Mutations in a minibinder against archease

The target was the protein archease from Thermoproteota.

Target sequence: MQCGGWMHEEHTADVLVIAYGRTLEEAFENAARGVYEVVTDTSRVEPRRRVDASIEGIDLENLLYRFIENLIAYTDSEGLVFGLFRVCKIECNGESCSIVASAWGEEFDPSRHEHRTIVKAMTYADMEIKEENGCWRVQFVVDI

Starting sequence of the 64-residue minibinder: GIIEALEELKEELGRQLEAIEARYPKISRMPKDTRAKYKRIYKKHAHVPHRLRKEQKAAARRRQ

A model of the two together, with the target as the first chain:
């Protein structure tokens, strides 16, 4: 088993994103990368613009939902695609969870970027966040 | 039909979320019972678009 990275699986007509990390922060980073690999080849996305996020969620699952939705919202509203992700901190207590993160990318440019698939929405479908043997696994379905 | 019912549900749940968020902009300051209710409503609301797309795809297949 690799502890790191991301992968996709077919889920009816949508995509199941699966991501791993040695820390929860790393797993969230790889989850975000996995989402944007549905959209384009992230290795061709230059880090021209930085966006920052400080997000509060109800629990860890809701935090993941909001984190990914926040990135998709930039793509929907500004045409940004991202290729580099840094999750600085994820903290949870009995009242809420929070994340501080940054993403880097640029406006999608059809002359330089592969046009794969539009991610229409983040979902709770098949969402799991768990740690086993020192490795975090994060999975969820995105609607295309 | 089911599609119209899901659209109405989404709007109703959205209004409920907005009301709670207007009163409690920070989740950490929500009373415990309010936070539990907000969590249930949020999850239901977030799931509706996924159900809508599945129902729309199923309806398209039946017309073939």
């Amino acid at each position: 088993m690799q502890c790191g990275g991301w992968m996709h699986e077919e889920h009816t007509a949508d995509v199941l994103v699966i991501a791993y990390g040695r820390t929860l922060e790393e797993a969230f980073e790889n989850a975000a990368r996995g989402v944007y690999e549905v959209v384009t080849d992230t290795s061709r996305v230059e880090p021209r613009r930085r966006v920052d996020a400080s997000i509060e969620g109800i629990d860890l699952e809701n935090l993941l939902y909001r984190f990914i939705e926040n990135l998709i919202a930039y793509t929907d509203s500004e045409g940004l695609v991202f290729g580099l992700f840094r999750v600085c901190k994820i903290e949870c207590n009995g009242e809420s969870c929070s994340i501080v993160a940054s993403a880097w990318g640029e406006e999608f440019d059809p002359s330089r970027h592969e046009h794969r698939t539009i991610v229409k929405a983040m979902t709770y479908a098949d969402m799991e966040i768990k740690e086993e043997n020192g490795c975090w696994r994060v999975q969820f379905v995105v609607d295309i | 039909g089911i599609i119209e019912a899901l659209e109405e549900l989404k709007e109703e749940l959205g209004r409920q979320l907005e009301a709670i968020e207007a009163r409690y902009p920070k989740i950490s300051r929500m009373p415990k019972d309010t936070r539990a209710k907000y969590k249930r409503i949020y999850k239901k609301h977030a799931h509706v678009p996924h159900r809508l797309r599945k129902e729309q795809k199923a309806a398209a297949r039946r017309r073939q």

The structures and binding outcomes described here were all computed, not measured.

The first variant changed proline 49 to glutamine, in the binder's second helix. Per the model, this probably boosted affinity for the target. Pro49 had only grazed the target's Asp143, and Gln49 only grazed its Tyr65, although the binder's Arg53 gained a contact with target Ala121. Proline lacks the backbone NH that a helix uses for hydrogen bonding, so the benefit may have come from a more regular helix. This variant replaced the starting design as the incumbent, the best design so far and the base for the next mutation.

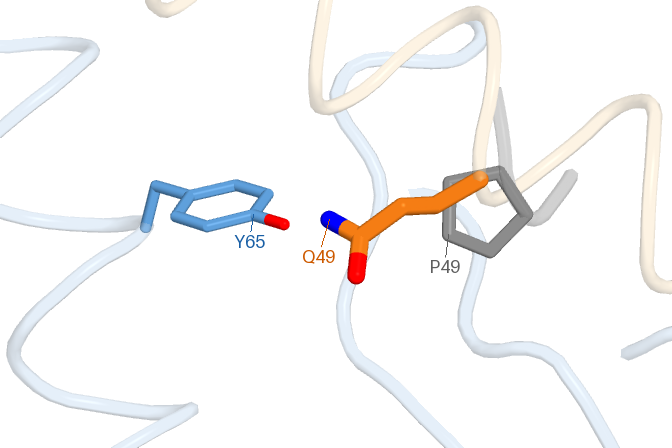
Proline 49 to glutamine, with the old side chain in gray, the new one in orange and target Tyr65 in blue. Dashes in these pictures mark polar contacts in a single prediction; some don't hold up in repeat predictions, and the text doesn't count them.

For the lysine 43 to tyrosine variant, predicted affinity relative to the incumbent fell. Lys43, in the second helix, had rested against target Tyr124. Tyr43 kept that contact and hydrogen bonded to target Asp59 and the backbone of Asn62. However, the binder's Tyr42 left target Tyr65 and Arg66 for Asn62 and Tyr124, and the binder's Ala46 also lost Tyr65. The new hydrogen bonds apparently did not repay the lost packing on the target's helix, and Lys43 stayed.

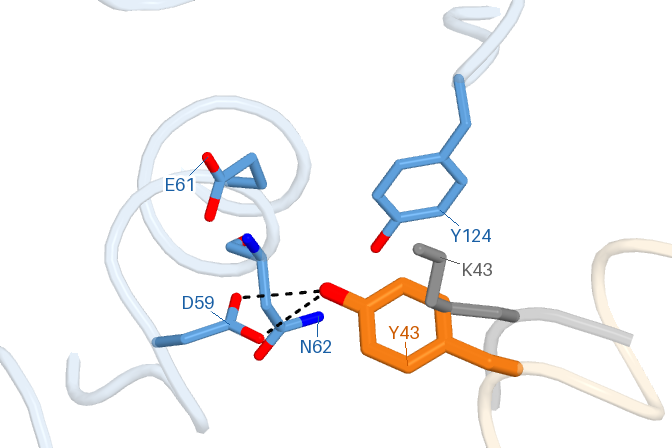
Lysine 43 to tyrosine, with target Asp59, Glu61, Asn62 and Tyr124.

Upon mutation of tyrosine 42 to glutamine, the complex was predicted to form far less readily. The ring of Tyr42 had reached from the second helix to lie against target Ile58, Tyr65 and Arg66. With glutamine there, the binder could not be placed on the target with confidence. A smaller, polar side chain probably could not replace the broad, flat surface that the ring offered this patch. The mutation was dropped.

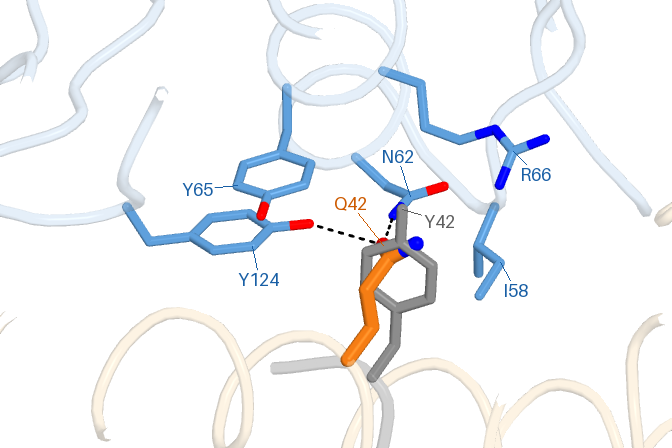
Tyrosine 42 to glutamine, with target Ile58, Asn62, Tyr65, Arg66 and Tyr124.

The computed affinity of the glutamate 8 to arginine variant, set against the incumbent, came out ahead. Position 8 lay in the binder's first helix, and neither side chain made a lasting contact with the target, so the contacts did not explain the gain. The charge reversal might have acted through the binder's own fold or through longer-range electrostatics. The incumbent now carried Arg8 and Gln49.

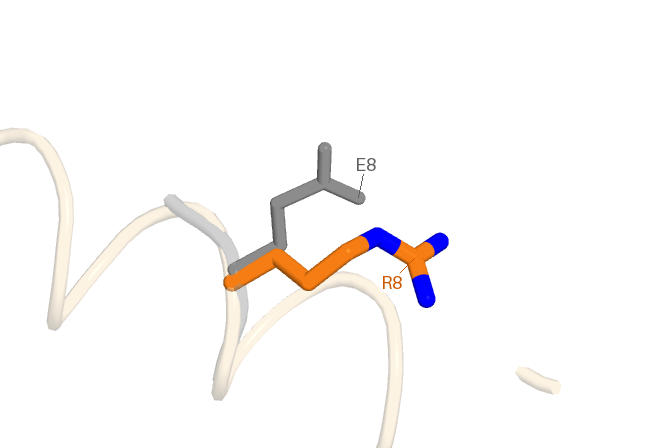
Glutamate 8 to arginine, with no target residue near enough to be drawn.

There was reason to expect that lysine 57 to arginine made binding neither stronger nor weaker. Late in the second helix, both residues formed a salt bridge with target Asp14 and a hydrogen bond to the backbone of target Ile144. Either long, positively charged side chain seemed to serve, and Lys57 was retained.

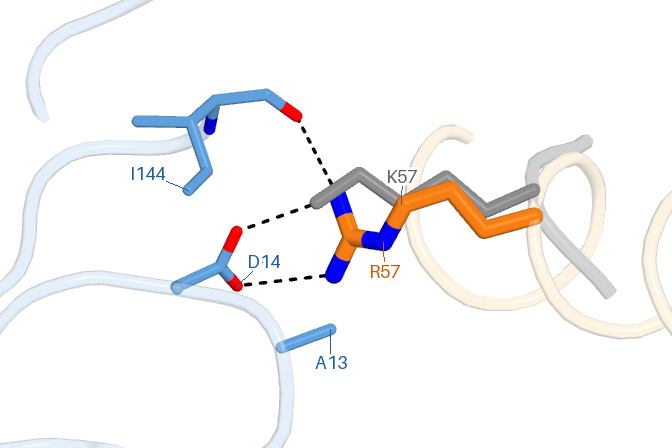
Lysine 57 to arginine, with target Ala13, Asp14 and Ile144.

Changing isoleucine 27 to aspartate probably lowered affinity a great deal, according to the model. Ile27, in the loop between the binder's helices, had made a backbone hydrogen bond to target Glu56 and nestled against Glu56, Gly57, Ile58 and Ser96. The aspartate variant had no reliable bound position. The mutation removed a hydrophobic side chain and put a negative charge near the target's acidic Glu56, and either could have done the damage. The incumbent was unchanged.

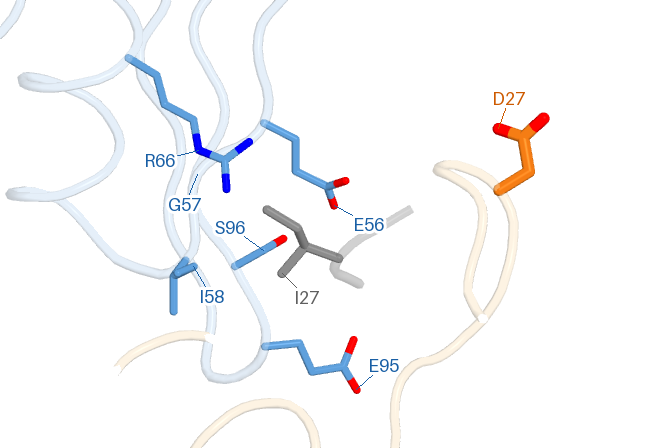
Isoleucine 27 to aspartate, with the variant laid onto the earlier design's pose beside target Glu56, Gly57, Ile58, Arg66, Glu95 and Ser96.

For the isoleucine 27 to valine variant, modelled affinity fell below the incumbent's. Val27 kept the backbone hydrogen bond and still touched target Glu56 and Ile58, but no longer reached Gly57 or Ser96. Valine is branched like isoleucine but one carbon smaller, so it probably filled the site less well. A new salt bridge between the binder's Arg35 and target Glu95 evidently did not compensate, and valine was not adopted.

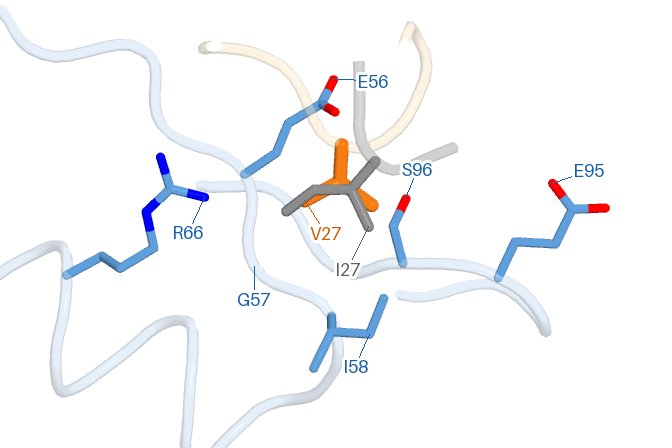
Isoleucine 27 to valine, with target Glu56, Gly57, Ile58, Arg66, Glu95 and Ser96.

Upon mutation of histidine 45 to tyrosine, the modelled complex formed much less readily. Neither residue at this second-helix position touched the target consistently, which left the large loss unexplained by contacts. His45 stayed, and the result suggested that a position outside the interface was not necessarily free to vary.

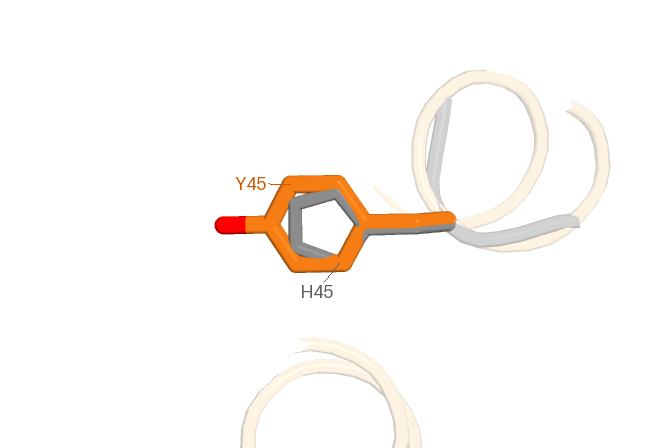
Histidine 45 to tyrosine, with no target residue close enough to appear.

The predicted affinity of the isoleucine 27 to leucine variant came out behind that of the incumbent. Leu27 preserved the backbone hydrogen bond and the packing against target Glu56, Gly57 and Ile58, but lost Ser96. Leucine matches isoleucine in size and branches one carbon farther from the backbone, so shape appeared to matter here as well as hydrophobicity. Leucine was set aside.

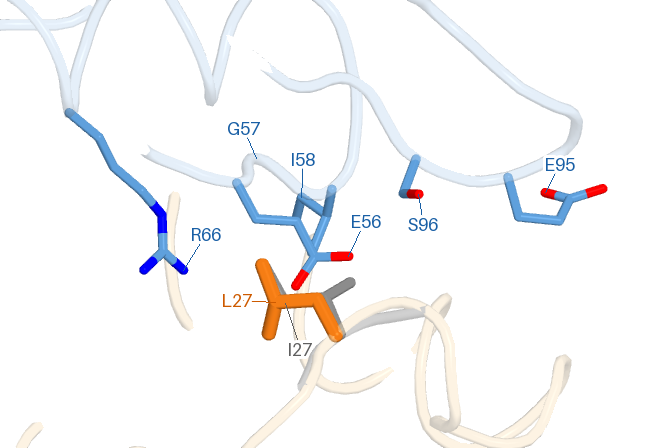
Isoleucine 27 to leucine, with target Glu56, Gly57, Ile58, Arg66, Glu95 and Ser96.

Arginine 53 to glutamine could be expected to leave binding about as strong as before. In the incumbent, Arg53 of the second helix lay against target Asp143. Gln53 touched both Asp143 and Lys120 of the target, while the binder's Lys57 gained a contact with target Ala13. A positive charge at position 53 thus seemed dispensable, or else the added contacts offset its loss. With no clear gain, Arg53 remained.

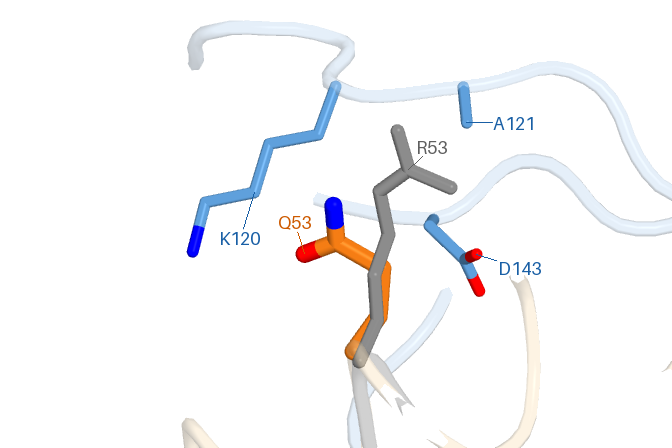
Arginine 53 to glutamine, with target Lys120, Ala121 and Asp143.

Per the model, histidine 50 to tyrosine probably lowered affinity for the target. His50, in the second helix, had leaned on target Thr123 and hydrogen bonded to Asp143. Tyr50 held no stable contact, and the binder shifted. Its Glu21 gained a salt bridge with target Arg66, its Tyr38 lost a hydrogen bond to that same arginine, and its Arg35 moved from target Glu95 to Ile58. The larger ring may not have fitted where histidine made its hydrogen bond. His50 was kept.

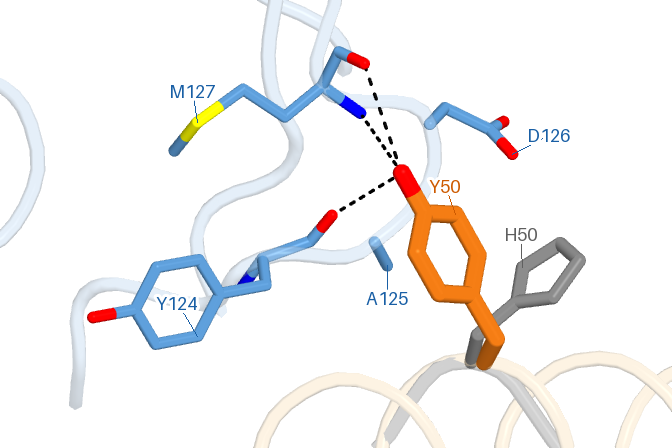
Histidine 50 to tyrosine, with the old binder laid onto the new pose beside target Tyr124, Ala125, Asp126 and Met127.

For the histidine 47 to aspartate variant, predicted affinity relative to the incumbent rose. His47, in the second helix, had made no persistent contact, and Asp47 merely brushed target Tyr124, too little to account for the gain. One possibility was that the negative charge steadied a helix rich in lysine and arginine. Asp47 joined Arg8 and Gln49 in the new incumbent.

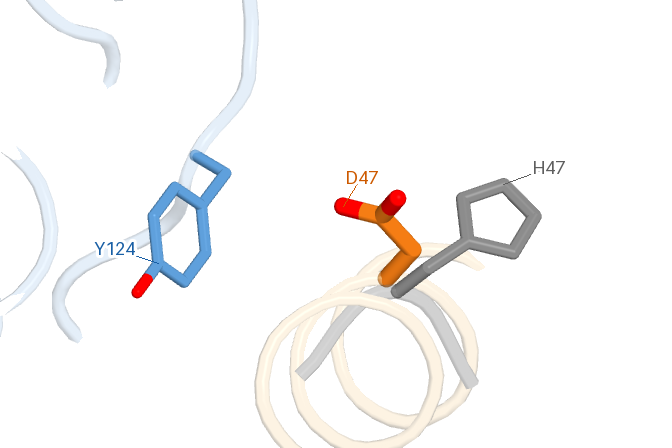
Histidine 47 to aspartate, with target Tyr124.

Upon mutation of lysine 26 to arginine, the complex was predicted to form about as readily. Both residues made only glancing contact from the binder's loop to target Glu56. Exchanging one positive side chain for another at the rim of the interface apparently changed little, and Lys26 stayed.

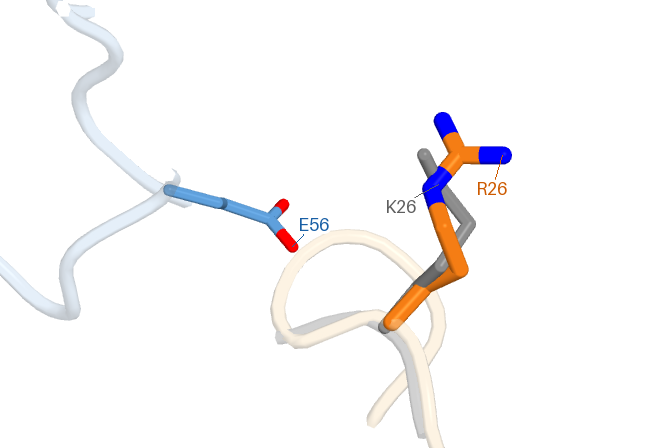
Lysine 26 to arginine, with target Glu56.

The modelled affinity of the arginine 35 to tyrosine variant, set against the incumbent, came out roughly even. Arg35, early in the second helix, had lain along target Glu95 and hydrogen bonded to the backbone of Gly94 and Glu95. Tyr35 still touched Glu95, but packed against target Ile58 and bonded to its backbone instead. The binder's Arg53 also picked up target Ala121. One set of backbone contacts seemed to have been traded for another of similar worth, and Arg35 was retained.

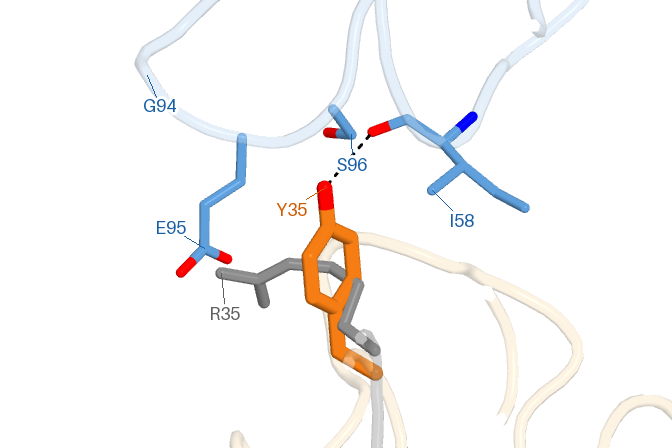
Arginine 35 to tyrosine, with target Ile58, Gly94, Glu95 and Ser96.

There was reason to expect that tyrosine 42 to phenylalanine made binding neither stronger nor weaker. Phe42 kept the contacts with target Ile58, Tyr65 and Arg66 and added one with Tyr124. Taken with the glutamine variant, this suggested that the aromatic ring did the work and the hydroxyl contributed little. The incumbent kept Tyr42.

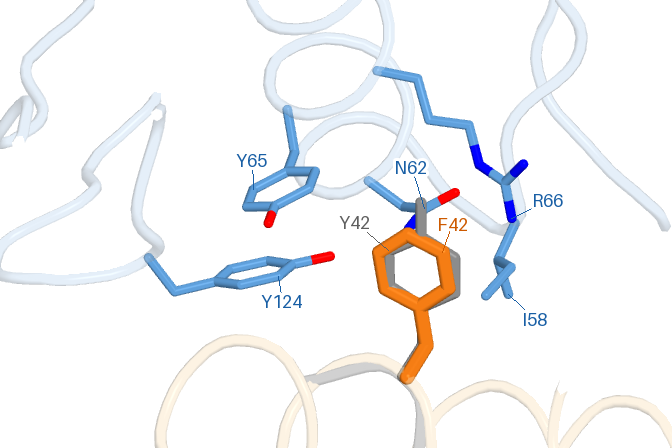
Tyrosine 42 to phenylalanine, with target Ile58, Asn62, Tyr65, Arg66 and Tyr124.

According to the model, isoleucine 27 to proline probably reduced affinity. Pro27 still lay against target Glu56, Gly57 and Ile58, but lost Ser96 and the backbone hydrogen bond to Glu56, the latter consistent with proline's missing NH. The binder's Tyr42 also exchanged target Ile58 for Tyr124. Valine, leucine and proline had each given up the Ser96 contact, hinting that it was part of isoleucine's advantage. Ile27 remained.

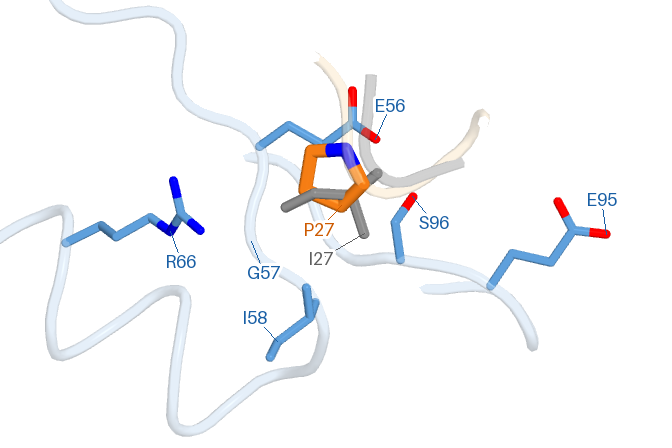
Isoleucine 27 to proline, with target Glu56, Gly57, Ile58, Arg66, Glu95 and Ser96.

For the tyrosine 42 to glutamate variant, predicted affinity relative to the incumbent fell sharply. Glu42 formed a salt bridge with target Arg66 and hydrogen bonds to Asn62 and Tyr124, but the ring's packing against target Ile58, Tyr65 and Arg66 was gone. A charged group must shed water to enter an interface, and the new polar bonds probably could not cover both that cost and the lost packing. The mutation was not kept.

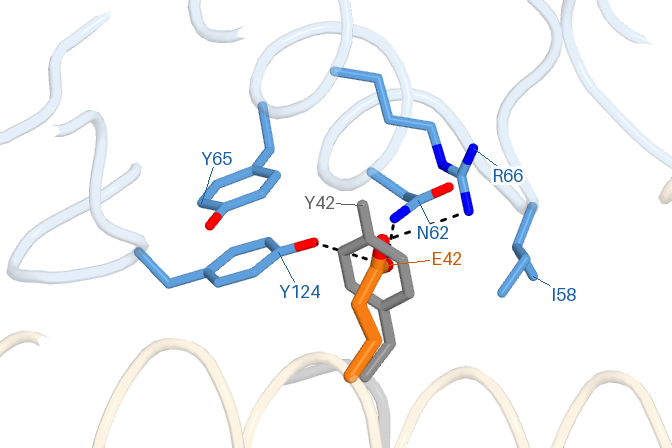
Tyrosine 42 to glutamate, with target Ile58, Asn62, Tyr65, Arg66 and Tyr124.

The best design overall combined glutamate 8 to arginine, histidine 47 to aspartate and proline 49 to glutamine. It was predicted to bind far better than the starting design, and its interface was modelled with confidence.

Final sequence: GIIEALERLKEELGRQLEAIEARYPKISRMPKDTRAKYKRIYKKHADVQHRLRKEQKAAARRRQ

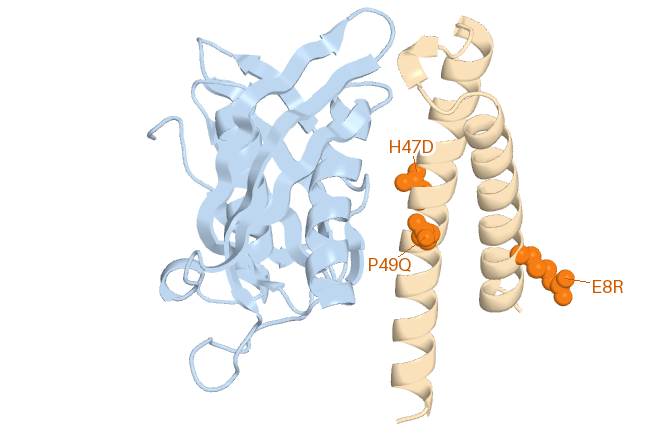
The whole final complex, with the target in pale blue, the binder in pale orange and the side chains that differ from the start as orange spheres.

Against this target, the predictions favored two hydrophobic anchors on the binder. Position 27 did best as isoleucine, with its backbone bonded to target Glu56 and the residue fitted against target Gly57, Ile58 and Ser96. Position 42 called for an aromatic ring, tyrosine or phenylalanine, against target Ile58, Tyr65 and Arg66. Histidine was preferred to tyrosine at position 50, beside target Thr123 and Asp143. Other contacts were more forgiving, accepting lysine or arginine at 57 for target Asp14, arginine or glutamine at 53 for target Asp143, and arginine or tyrosine at 35 near target Glu95.

The modelled interface was completed by the binder's Ser28 on target Glu56, Tyr38 on target Ile58 and Arg66, Lys39 on target Ile58 and Asp59, and Ala46 on target Tyr65 and Tyr124, none of which was varied, along with Lys43 on target Tyr124. The predictions most strongly disfavored aspartate at 27, glutamine or glutamate at 42 and tyrosine at 45. They also disfavored valine, leucine or proline at 27 and tyrosine at 43 or 50, even where new polar contacts appeared. What they favored was leaving the anchors intact and adding Arg8, Asp47 and Gln49, all at binder positions with little or no direct contact with the target.